Mutating a minibinder against pyridoxamine 5'-phosphate oxidase

The target was a pyridoxamine 5'-phosphate oxidase from Actinomycetes, or possibly one domain of it.

Target sequence: MDREQIEQELADARELLEQASMARLAYIGPDGLPRVVPIGIFWTGEEIVMSTAATAPKVKALTARPEVALTIEAGDGPGSARALSVRGVVHLTVVDGVVPEYLAAARKNFDAEYAAEFERNCRALYDRMARLAVEPRWARFYDFGAGRVPRFLADLASKSG

Starting binder, 78 residues: MEKIVNLMVSILKRIVKGKMNKTQFYWGLEMLLDHNGYNGVDVFIKLVKIVKKRGIKDEEEMRKAVRKELKKMKKKEQ

The site combined a helical surface rich in aromatic and nonpolar residues (Y102, Y114, F118, L125), strands bearing M22, P38 and S51 to A53, and loop residues including S21, F110, D111 and Y126. The binder faced it with its first two helices. All structures and effects on binding described here were computed, not measured.

Round 1 changed D to K at position 34, in the binder's second helix, where the aspartate hydrogen-bonded to target T52 and Y126. Predicted binding was reduced. Lysine still lay against target A53 and Y126 but made neither bond, suggesting that these hydroxyls needed an acceptor opposite them.

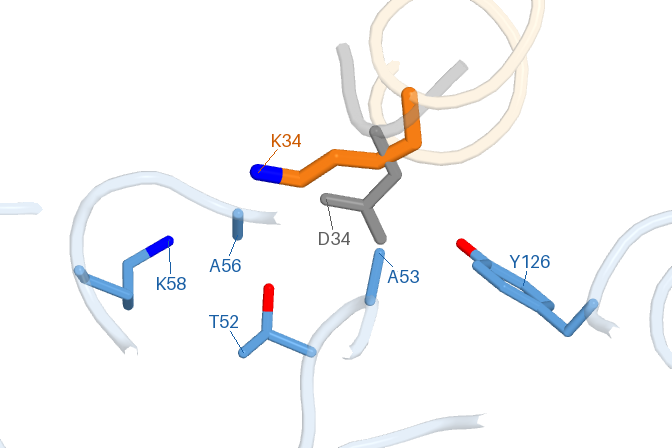
D to K at position 34 near target T52, A53 and Y126, with the old side chain gray, the new one orange and target residues blue. In every panel, a dashed line is a polar contact in that particular model; the text goes by what most predictions agree on, which may be fewer bonds.

Round 2 combined S to E at position 10 with M to E at position 31. The first-helix serine hydrogen-bonded to target N121, while the second-helix methionine nestled among target F118, N121, C122, L125 and Y126. The variant came out far behind in the prediction. It could not be placed reliably on the target. Burying a charge in the methionine's largely nonpolar pocket was a plausible cause, although neither mutation was tested alone.

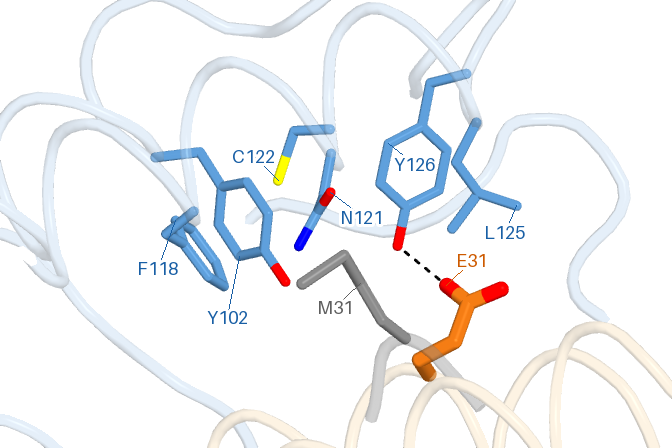
M to E at position 31 among target F118, C122, L125 and Y126.

Round 3 changed R to Y at position 14, where the first-helix arginine formed a salt bridge with target D111 and leaned on target Y114. Predicted binding was essentially unchanged, and the starting design was retained. Tyrosine kept the Y114 contact and hydrogen-bonded to that residue's backbone, perhaps offsetting the lost bridge.

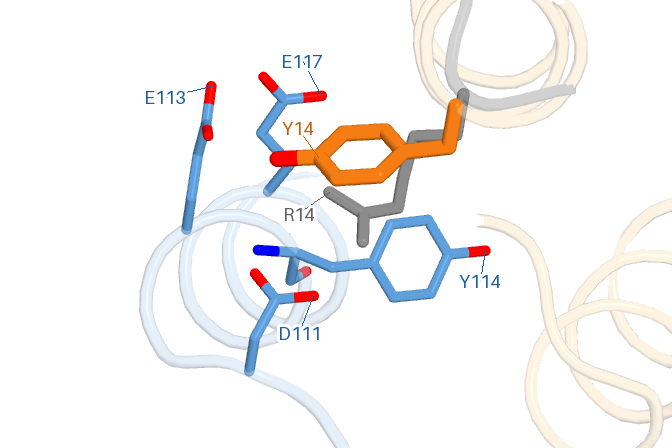
R to Y at position 14 beside target D111 and Y114.

Round 4 paired K to A at position 13 with M to I at position 20. The first-helix lysine formed a salt bridge with target E117, and the loop methionine touched target Y114. Together the mutations were predicted to impair binding. Neither new residue kept a stable contact, and gains elsewhere, including a salt bridge from binder R14 to target E113, apparently did not compensate.

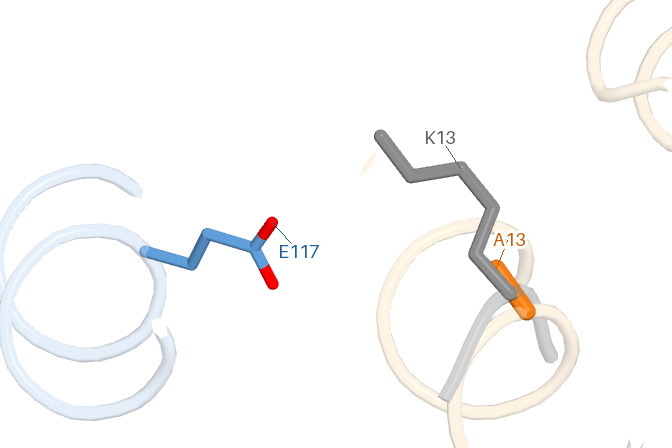
K to A at position 13 opposite target E117.

Round 5 made two second-helix mutations, Y to T at position 26 and H to P at position 35. The tyrosine rested on target M22 and P38, the histidine on target L125 and Y126. The result was a poorer predicted binder. Threonine reached only M22, proline made no lasting contact, and binder I4 and L7 lost hold of target L125. Either reduced packing or distortion of the helix by proline could have been responsible.

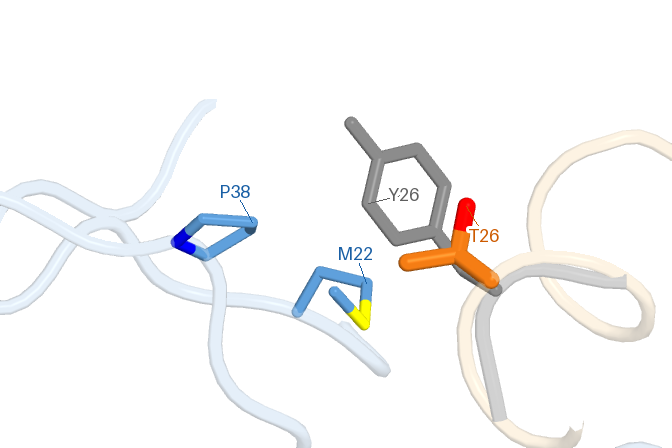
Y to T at position 26 beside target M22 and P38.

Round 6, still on the starting design, changed Q to E at position 24 and W to F at position 27, both in the second helix. The glutamine touched target F110 and Y114, and the tryptophan occupied a pocket lined by target M22, G40, Y102, A105, F110 and F118. Predicted binding was greatly improved, and both mutations were carried forward. The new residues touched the same partners as the old, so the contacts did not explain the gain. The smaller ring may have fitted more comfortably, but the credit belonged to the pair.

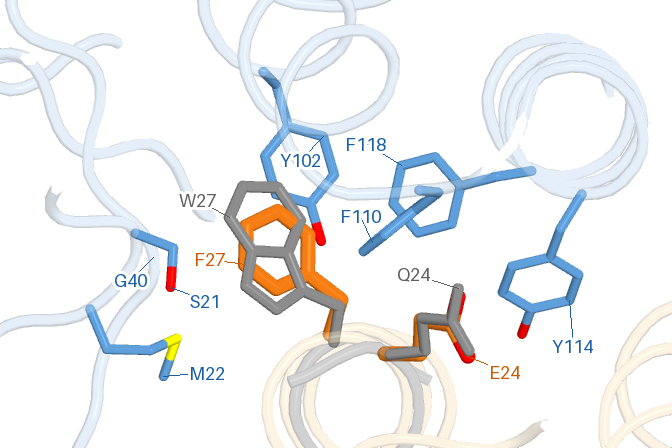
W to F at position 27 and Q to E at position 24, with target M22, Y102, F110, Y114 and F118.

Round 7 changed E to D at position 24, shortening the side chain that lay across target F110 and Y114. In the prediction it came out behind the best design so far. Aspartate kept F110 but lost Y114, although binder K17 gained a salt bridge to target E113. Since the charge was the same, reach probably mattered.

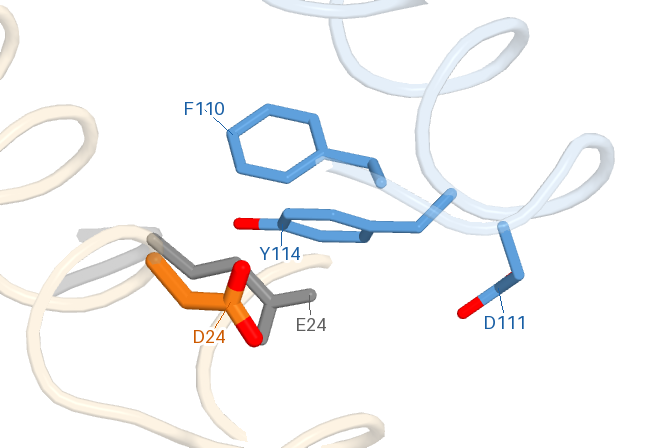
E to D at position 24 near target F110 and Y114.

Round 8 changed E to Q at position 30, where the second-helix glutamate only grazed target I39, G40, S51, T52, Y102 and Y126. The mutation was predicted to improve binding and joined the best design so far. Glutamine hydrogen-bonded to target Y102 and the backbone of target S51 and settled against target T52, while binder M31 picked up contact with target L125. An amide can donate as well as accept hydrogen bonds and costs less to bury than a carboxylate, which probably suited this recess.

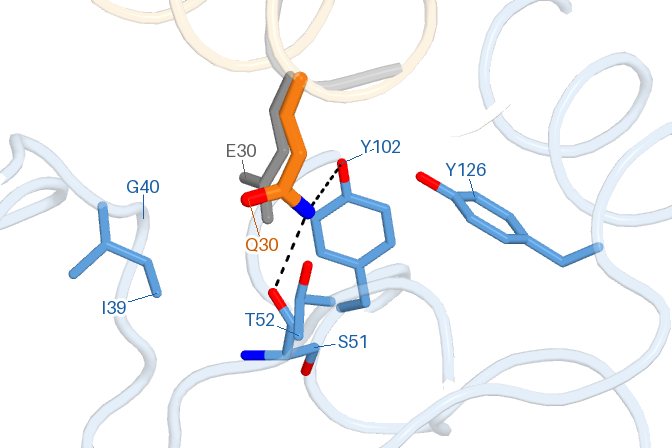
E to Q at position 30 among target S51, T52 and Y102.

Round 9 combined H to N at position 35 with K to R at position 68. The histidine lay against target L125 and Y126, whereas the fourth-helix lysine had no regular partner on the target. Predicted binding stayed about level, and neither mutation was kept. Asparagine preserved the histidine's contacts and arginine remained outside the interface, which may explain the indifference, though binder M31 lost target L125.

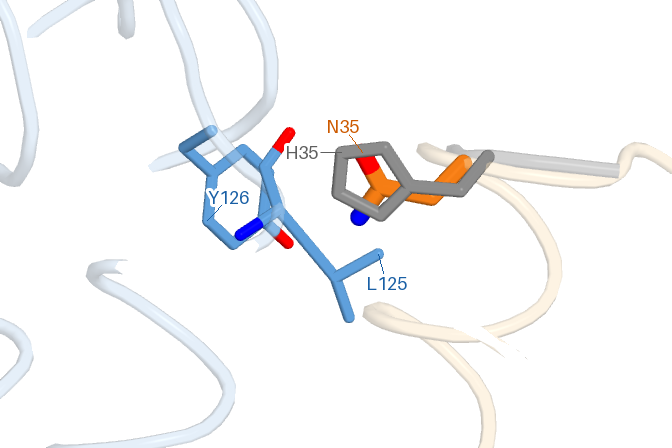
H to N at position 35 beside target L125 and Y126.

Round 10 changed T to L at position 23, in the second helix. In the best design so far, this threonine hydrogen-bonded to target S21 and touched target N109. The variant was a much poorer predicted binder. Leucine added contacts with target M22 and F110 but gave up the hydrogen bond. Binder F27 also lost target M22, and binder Q30 lost its links to target T52 and Y102, suggesting that the bulkier residue disturbed the seating of the helix.

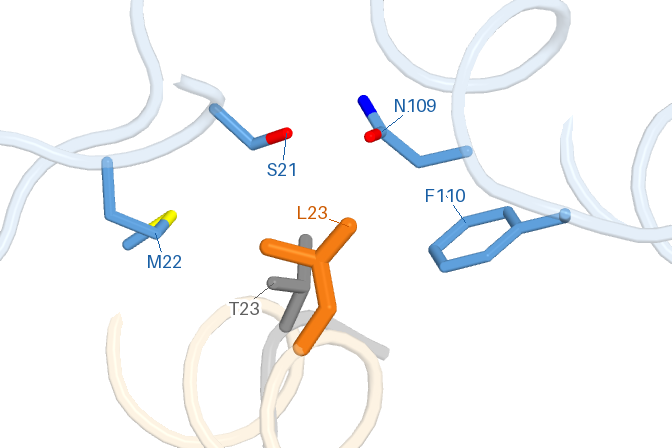
T to L at position 23 among target S21, M22, N109 and F110.

Round 11 tested H to N at position 35 alone, again replacing the ring beside target L125 and Y126. Predicted binding was about the same, so histidine stayed. Asparagine touched only L125 this time, and binder M31 lost that target residue. The ring itself appeared dispensable.

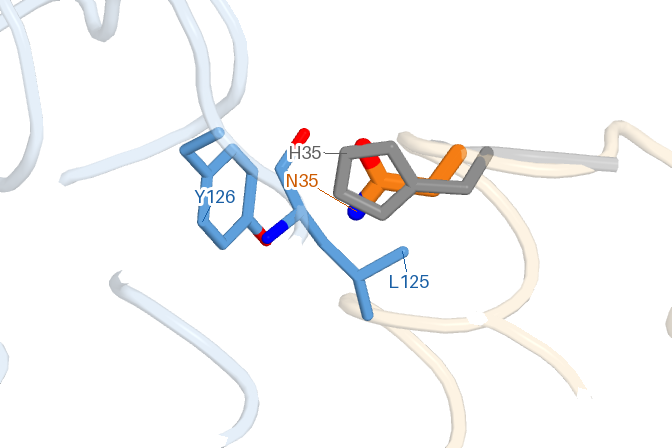
H to N at position 35 near target L125 and Y126.

Round 12 changed Y to F at position 26, removing the hydroxyl from the ring that covered target M22 and P38. This variant came out behind in the prediction. Phenylalanine kept both partners, and new contacts appeared elsewhere with target D111 and Y114, leaving the decline unexplained.

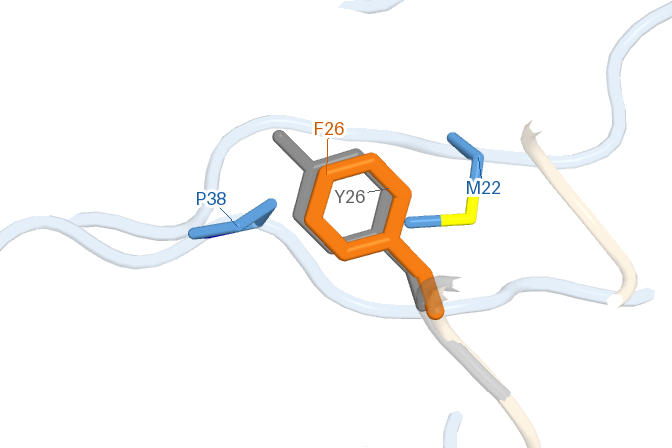
Y to F at position 26 against target M22 and P38.

Round 13 changed R to E at position 14, reversing the charge of the residue that paired with target D111 and touched target Y114. Predicted binding was reduced. Glutamate still touched Y114, but both it and binder E24 now sat near the negative D111. Because tyrosine had been tolerated here, repulsion was a likelier cause than the missing salt bridge alone.

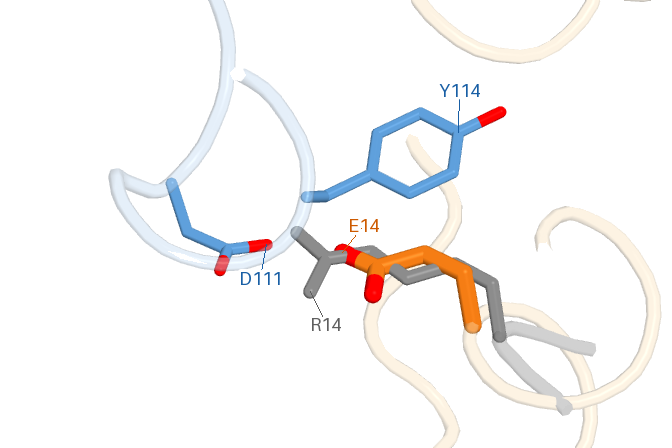
R to E at position 14 beside target D111 and Y114.

Round 14 changed S to T at position 10, where the serine by now hydrogen-bonded to target E117. The mutation was predicted to impair binding. Threonine bonded to target N121 instead and pressed against target Y114 and E117. The exchange of partners may have been unfavorable, or the branched side chain may have suited the helix less well.

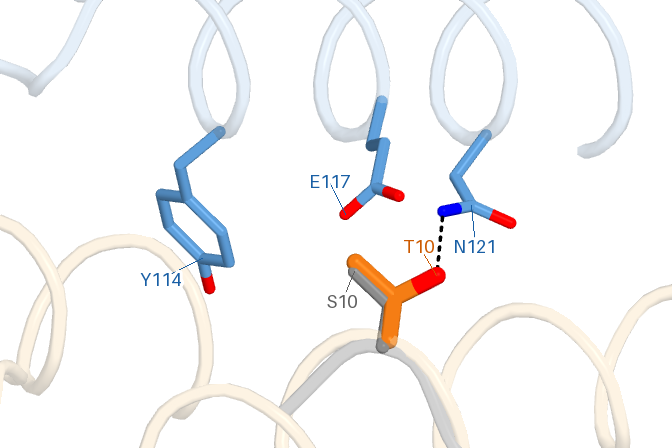
S to T at position 10 near target Y114, E117 and N121.

Round 15 joined T to L at position 23 with D to E at position 34. The threonine hydrogen-bonded to target S21, and the aspartate to target Y126 and the backbone of target A53. Predicted binding was sharply reduced. Glutamate kept the aspartate's bonds and added target T52, while leucine again lost the S21 bond and binder F27 and Q30 shed contacts. Leucine alone had caused a large decline, so the glutamate's own effect remained unknown.

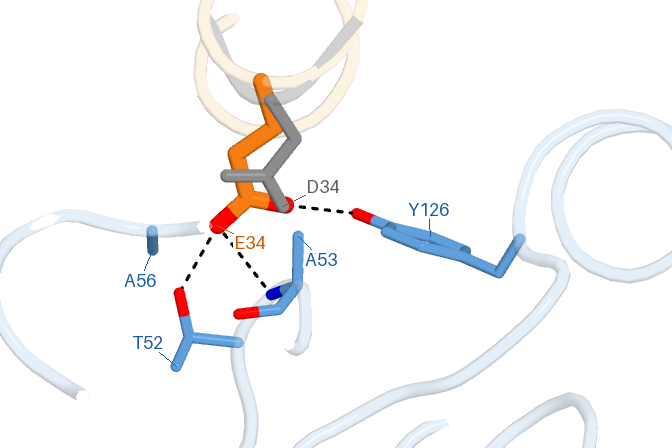
D to E at position 34 beside target T52, A53 and Y126.

Round 16 changed E to M at position 24, where the glutamate spanned target F110 and Y114. The variant was a poorer predicted binder. Methionine touched both rings, but binder S10 switched its hydrogen bond from target E117 to N121, and binder M31 lost target L125. The local contacts offered no explanation, although reach alone was apparently insufficient.

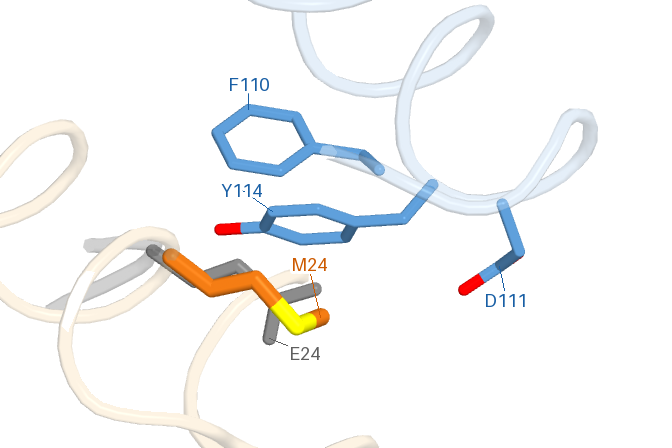
E to M at position 24 near target F110 and Y114.

The best design overall came from round 8 and carried Q to E at position 24, W to F at position 27 and E to Q at position 30. It came out far ahead of the start in the prediction, with a confidently modelled interface.

Final sequence: MEKIVNLMVSILKRIVKGKMNKTEFYFGLQMLLDHNGYNGVDVFIKLVKIVKKRGIKDEEEMRKAVRKELKKMKKKEQ

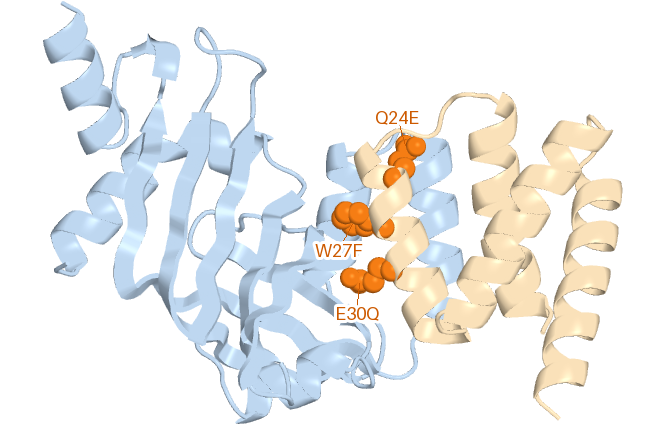
The final complex, with the target pale blue, the binder pale orange and side chains that differ from the start as orange spheres.

The predictions favored a binder whose second helix placed F27 and M31 in the target's nonpolar pockets, with E24 across target F110 and Y114 and Y26 over target M22 and P38. Around these they favored hydrogen-bonding side chains: a small hydroxyl at position 23, a neutral amide at 30 and a carboxylate at 34. On the first helix, serine was preferred at 10, and K13 paired with target E117, though it was never tested alone. Binder position 14 accepted arginine or tyrosine, and 35 histidine or asparagine. The predictions disfavored leucine at 23, aspartate or methionine at 24, phenylalanine at 26, lysine at 34, an acid at 14 facing target D111 and, less certainly, a buried charge at 31 or proline at 35.